# Variants of a minibinder against a restriction enzyme R protein domain

The target was the Type I restriction enzyme R protein N-terminal domain-containing protein from Bacteroidota.

Target sequence: MITLNLPQYPIKVTKRDGRTVVFDELRRKYVALTPEEWVRQHFVHYLVTHKHYPPGLVANEISLMLNGTAKRCDTVVYDRQARPRVIVEYKAPHIEITQKVFAQISRYNMVLRVDYLIVSNGLQHYCCRMDYETNSCKFLPDIPEYGEIL

Starting binder: DEDPNLTPEERPAREMARIFGNLARDFEENAEEMARLRGAMAPRLARIFADVAREFEELLRRR

Predicted structure:
Amino acid sequence: MITLNLPQYPIKVTKRDGRTVVFDELRRKYVALTPEEWVRQHFVHYLVTHKHYPPGLVANEISLMLNGTAKRCDTVVYDRQARPRVIVEYKAPHIEITQKVFAQISRYNMVLRVDYLIVSNGLQHYCCRMDYETNSCKFLPDIPEYGEIL
Amino acid sequence: DEDPNLTPEERPAREMARIFGNLARDFEENAEEMARLRGAMAPRLARIFADVAREFEELLRRR
């Protein structure tokens, strides 16, 4: 597995029917291990362990409706009132973060209207804090602590 | 600021276009500060955000 720009975590990896799988603690099931899934699992652990995000308020692979078509958002984080506050979009480490990734997460945000957009390929991590009153956003130097997103 | 003739589907796209356009402008107008925060990535990020704004503006032109 490629070394990410994230701490190492005790991620459960095994083989099932000749395929490598990883345990997703949030969905409570094994899923196929791909380079993007490796990023997702590390980033979620980073949020929970290092940034103190409550695991019960972090959800992977959330379905939403966009322009009449069902889409799946990689990770959504909720506040204690069950309102969505953060969305995260992942790419495999070898994928360059370009406007396409930011456009994709922004299209999901047309539905969710969260306060924070995060994009990561496991090597580079970007976080924007939205301000809908001024139609602007601020690019943050780091991923915020959970207490800061409230 | 909101165009009252925007449909419910068009309003979020206008918001995203404005947000990312303003972010790109902020990177350009504050280039020295942004270079200290992001180094060599600062001009590339400005272009990325401008391109995102343009994608949403193009959605609005399709009506």

All structures and outcomes were computed rather than measured, with each effect judged by comparing predicted interfaces.

## Helix 1 and the surface around target Y132

Trial 1 made the binder change E15Q, which scored about level with the starting design. The glutamate had formed a salt bridge with target R113. Glutamine hydrogen-bonded to target R113, N135 and the backbone of Y132, and these neutral bonds may have offset the lost charge pair. The starting design remained the parent, the design on which the next change was made.

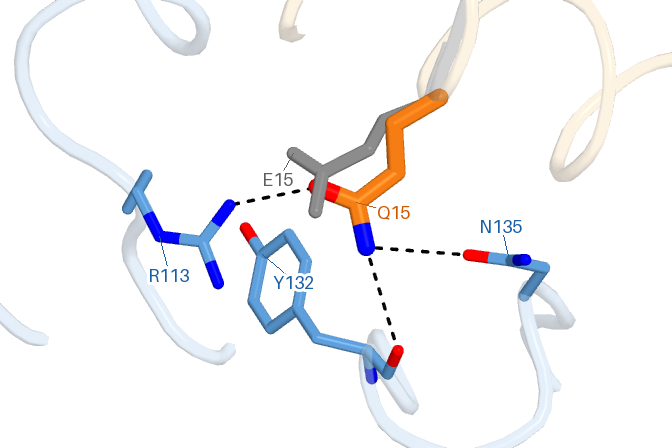
E15Q beside target R113, Y132 and N135, with the old side chain gray, the new one orange and target residues blue. Each close-up shows one of several predicted models, with close polar atoms joined by dashes; a bond that most other predictions lack is treated as absent in the text.

Trial 2 combined A13Y and F20W, and the pair was predicted to bind better. Where alanine had only grazed target M110, tyrosine rested against it and hydrogen-bonded to target N67. Tryptophan kept the phenylalanine's contact with target L117, reached F102 and C128, and hydrogen-bonded to S106. Both larger side chains plausibly filled spare room while offering a polar group, but their contributions could not be separated. This variant became the parent.

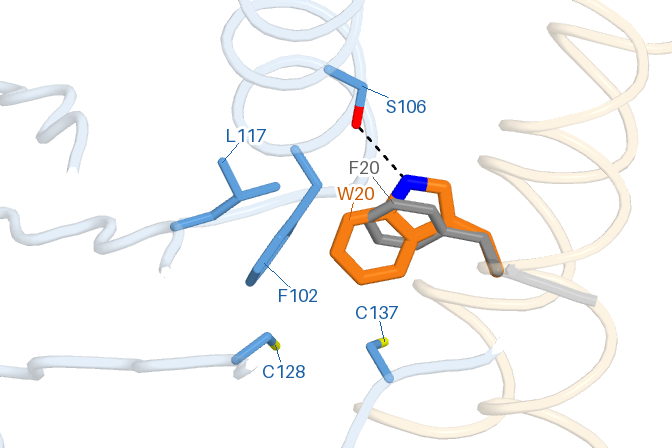
F20W among target F102, S106, L117 and C128.

With I19H, in trial 3, predicted binding was far weaker. Isoleucine had nestled among target M130, Y132, N135, S136 and C137. The variant could not be placed reliably, but a flat, polar ring probably suited this niche less than a branched hydrocarbon did.

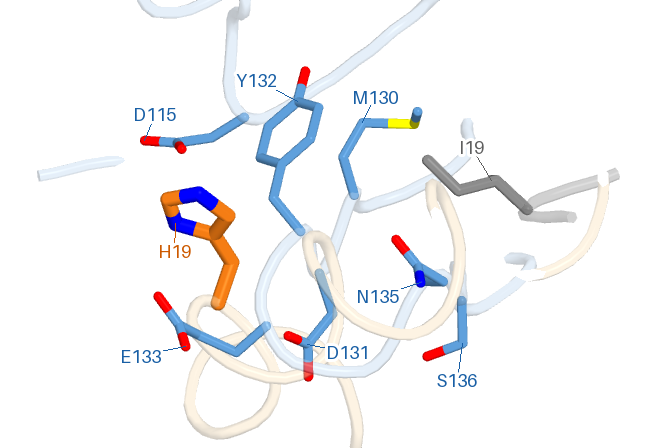
I19H laid onto the parent's pose, near target M130, Y132, N135 and S136.

## Helices 2 and 3, from target M110 to Y126

Trial 4 paired E15M in helix 1 with F56V in helix 3 and scored far below the parent. Binder E15 had paired with target R113, while F56 had lain along target A103, S106, R107 and M110. No dependable pose emerged. The lost charge, the smaller side chain at position 56, or both could have been responsible.

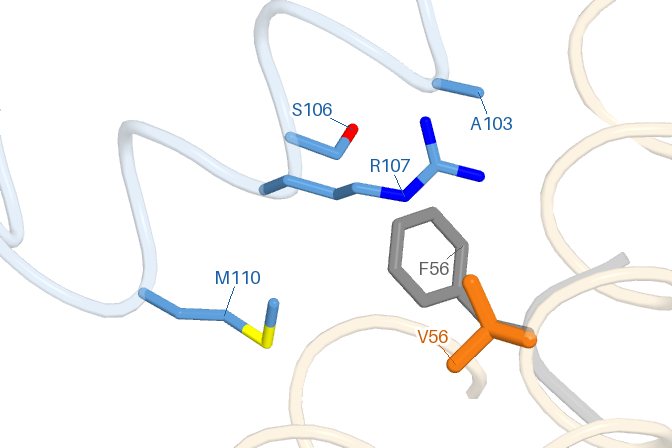
F56V facing target A103, S106, R107 and M110.

R44A, the helix 3 change in trial 5, was predicted to bind worse. Arginine had made a salt bridge with target E96, which a methyl group cannot supply. That loss was a likely cause, although the variant's placement was uncertain.

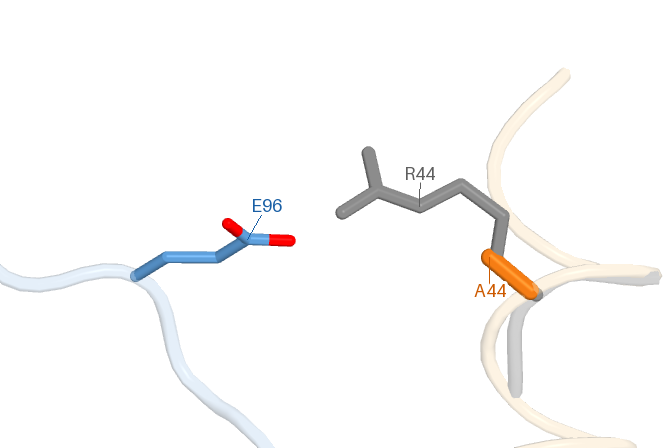
R44A opposite target E96.

Trial 6 introduced R38L in helix 2, and predicted binding was much weaker. Arginine had stretched across target Y126 and F139. The variant's contacts could not be trusted, but leucine may have lacked the reach and polar tip that suited this site.

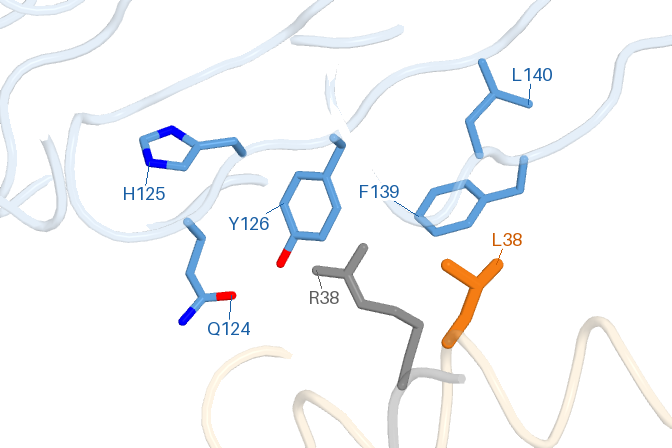
R38L overlaid on the parent's pose, with target Q124, H125, Y126 and F139.

In trial 7, F56Y scored far below the parent. Phenylalanine had fitted against the target helix bearing A103, S106, R107 and M110, and the tyrosine variant found no convincing position. Since only a hydroxyl was added, the site may have had no room or bonding partner for it.

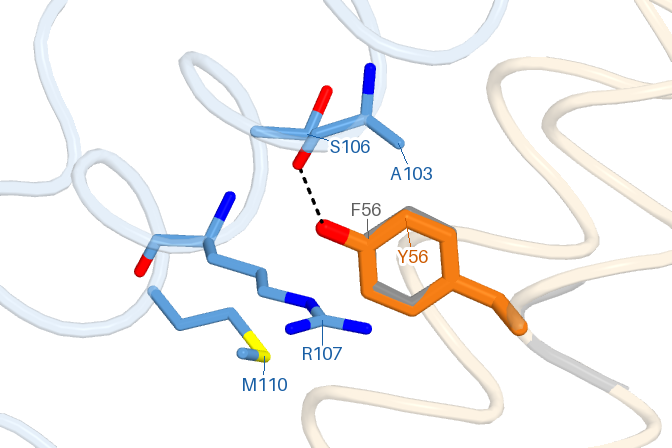
F56Y alongside target A103, S106, R107 and M110.

Trial 8 made M41E in helix 3 and was predicted to bind far better. Methionine had hardly reached target Y126, whereas glutamate lay against it and formed a hydrogen bond. The nearby binder arginines gained hydrogen bonds too: R38 to target Q124, and R44 to target Y126 and the backbone of I97. The carboxylate seemed to organize a polar network around the tyrosine. M41E was carried into the parent.

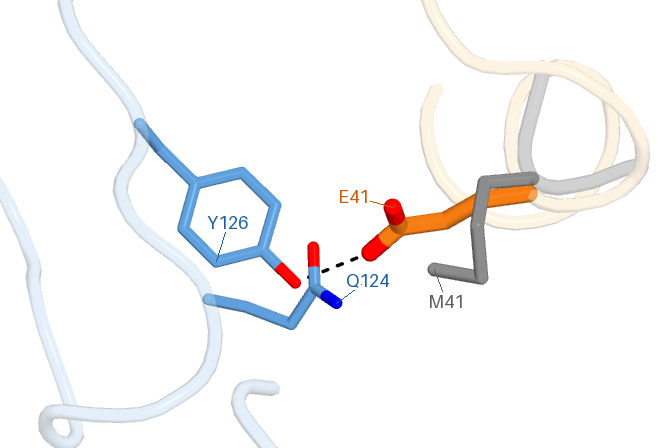
M41E next to target Q124 and Y126.

## The nonpolar patches around target F139 and M130

For F49N, in helix 3, trial 9 predicted far weaker binding. Phenylalanine had touched target F102 and F139, while asparagine only brushed F139. Binder R38 also lost its hold on target Q124 and F139. A small polar amide was probably a poor partner for this aromatic surface.

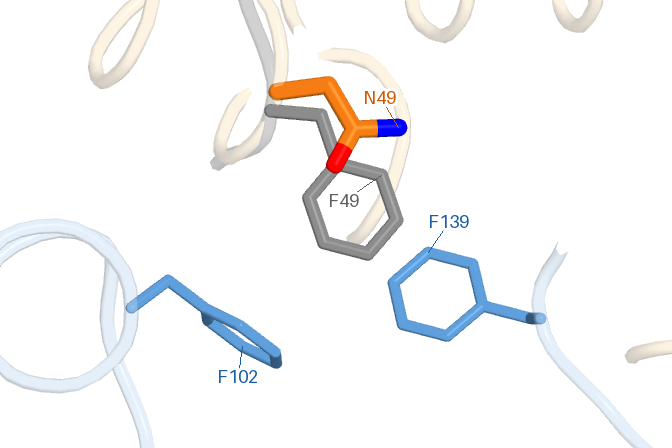
F49N near target F102 and F139.

Trial 10 tested F27Y in helix 1, which scored far below the parent. Either ring met target F139, so the direct contact did not explain the drop. Elsewhere, binder W20 left target L117, binder L37 left target F139, and binder R38 lost its bond to target Q124. Accommodating the hydroxyl may have shifted these neighbours.

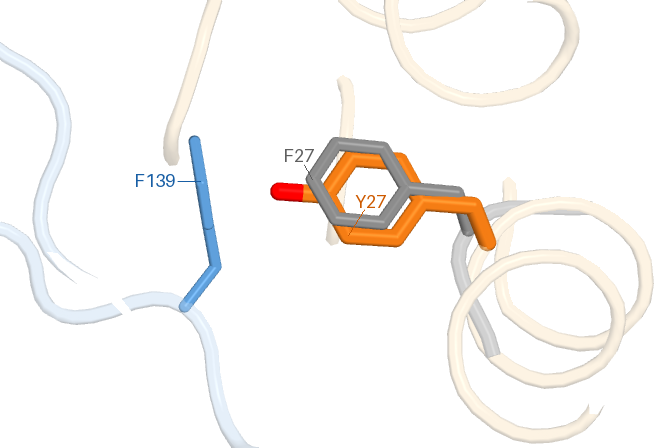
F27Y beside target F139.

F49V, in trial 11, left predicted binding about the same, and the parent was kept. Valine retained the contact with target F139 but not F102, and binder L23 came against F139 as L37 moved off it. Set beside F49N, this suggested that position 49 depended more on being nonpolar than on having a ring.

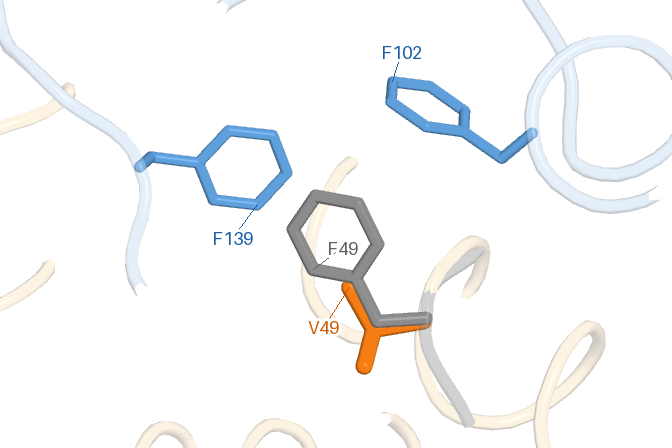
F49V with target F102 and F139.

Trial 12 joined E15S with I19K in helix 1 and was predicted to bind far worse. Serine could not reproduce the salt bridge to target R113, and lysine put a charge where isoleucine had met target M130 and Y132. The complex was too uncertain to read. The tolerance of E15Q and the cost of I19H pointed toward position 19, though neither change was tested alone.

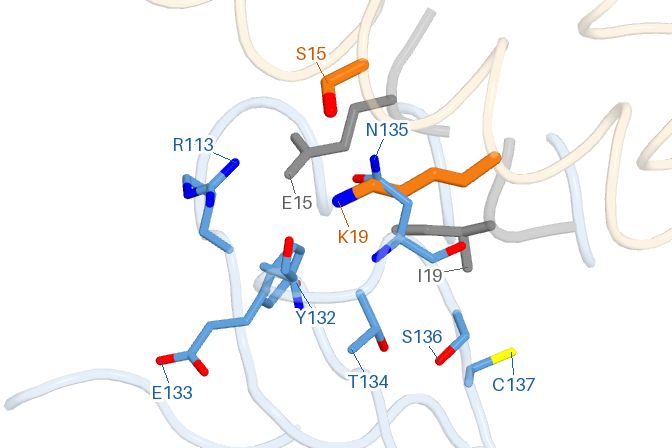
I19K and E15S laid onto the parent's pose, near target R113, Y132, N135 and C137.

## Helix 3 at target Q99

Trial 13 made D51G, and predicted binding was stronger. The aspartate had leaned on target Q99. With glycine, the binder backbone hydrogen-bonded to Q99, as did binder E55. Binder V52 also regained contact with target F102, although binder F56 left target A103. Removing the carboxylate may have let Q99 settle more favorably against the helix. This variant became the parent.

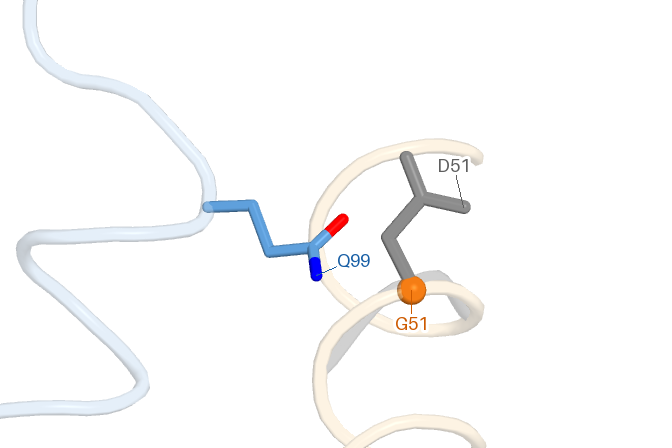
D51G opposite target Q99.

G51L scored on a par with the parent in trial 14, and glycine was retained. Leucine touched target Q99 in place of the backbone bond, and binder E55 lost its bond to that residue. The earlier gain therefore seemed to owe more to removing aspartate than to glycine itself.

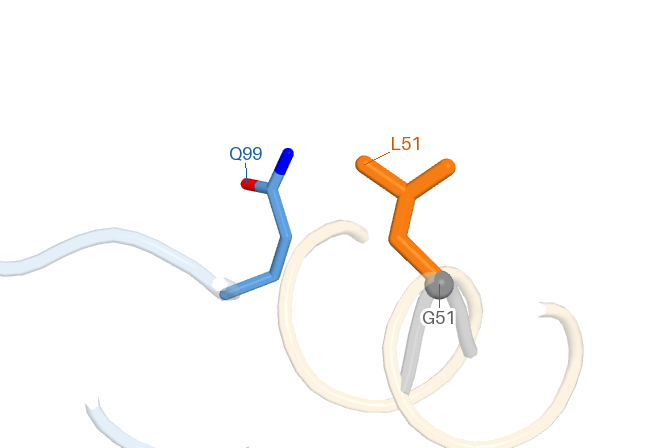
G51L beside target Q99.

## The target's strand face and the surface near F102

Trial 15 combined L23V in helix 1 with R38Y in helix 2 and scored far below the parent. Valine kept the contact with target C137 and added F139. Arginine had hydrogen-bonded to target Q124 and the H125 backbone while covering Y126 and F139, but tyrosine merely skimmed F139. Binder W20 also shifted from target L117 and C128 toward C137 and F139. Losing the arginine was a plausible cause, consistent with R38L, but L23V could have contributed.

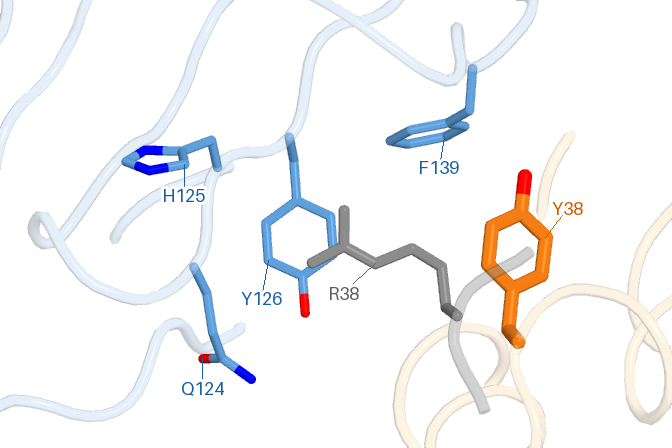
R38Y near target Q124, H125, Y126 and F139.

Together, I19R and F49M were predicted to bind much worse in trial 16. In the parent, these positions had met the target's M130 niche and its F102 and F139 rings, respectively. The variant gave no reliable arrangement. Methionine preserved nonpolar character, so the long, charged arginine was the likelier problem, although the trial did not isolate it.

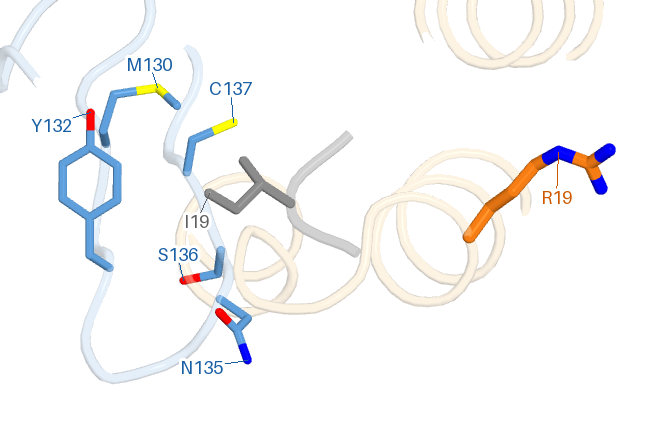
I19R overlaid on the parent's pose, among target M130, Y132, N135 and C137.

Trial 17 made I48L in helix 3, and predicted binding was far weaker. Both isomers touched target T98, Q99 and F102, and no contact was lost elsewhere, so the contacts did not explain the result. Isoleucine's branching close to the backbone may have mattered to the fit.

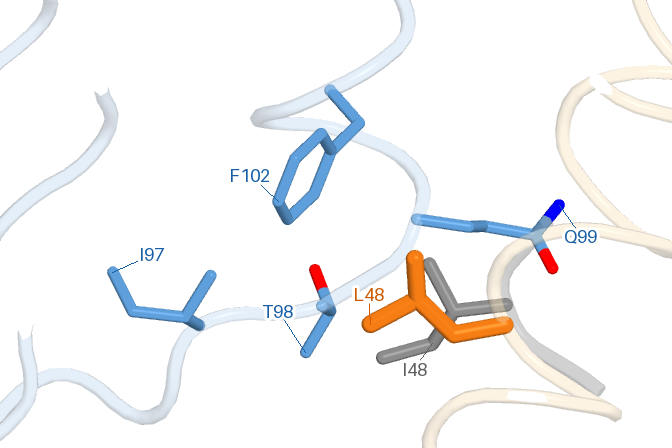
I48L against target T98, Q99 and F102.

## The whole interface

The best design came from trial 13 and carried A13Y, F20W, M41E and D51G. It scored far above the starting design, with a confidently predicted interface.

Final binder: DEDPNLTPEERPYREMARIWGNLARDFEENAEEMARLRGAEAPRLARIFAGVAREFEELLRRR

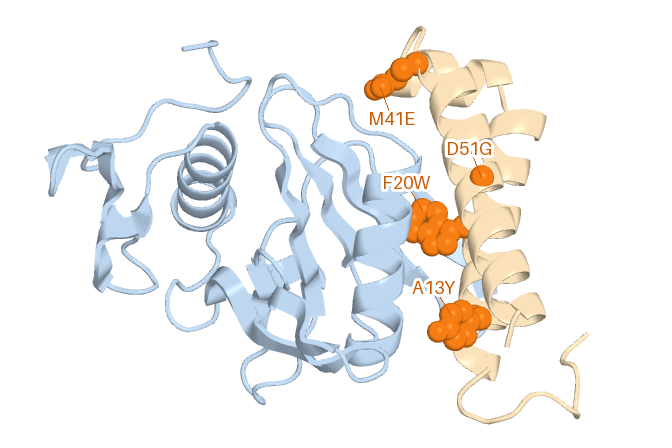
The final complex, with the target pale blue, the binder pale orange and side chains that differ from the start as orange spheres.

The predictions favored a nonpolar core on the binder: I19 in the niche by target M130 and Y132, F27 against target F139, I48 near target F102, and F56 along the helix bearing target M110. Binder position 49 accepted phenylalanine or valine. Large aromatics able to hydrogen-bond, Y13 and W20, were favored as a pair.

Around that core, the predictions favored binder R38, E41 and R44 as a polar network spanning target Q124, Y126 and E96. Binder position 15 took glutamate or glutamine opposite target R113, and position 51 did better with glycine or leucine than with aspartate. The changes to avoid, by these predictions, were polar or charged side chains at 19, a polar amide at 49, added hydroxyls at 27 and 56, leucine at 48, and loss of the arginine at 38 or 44.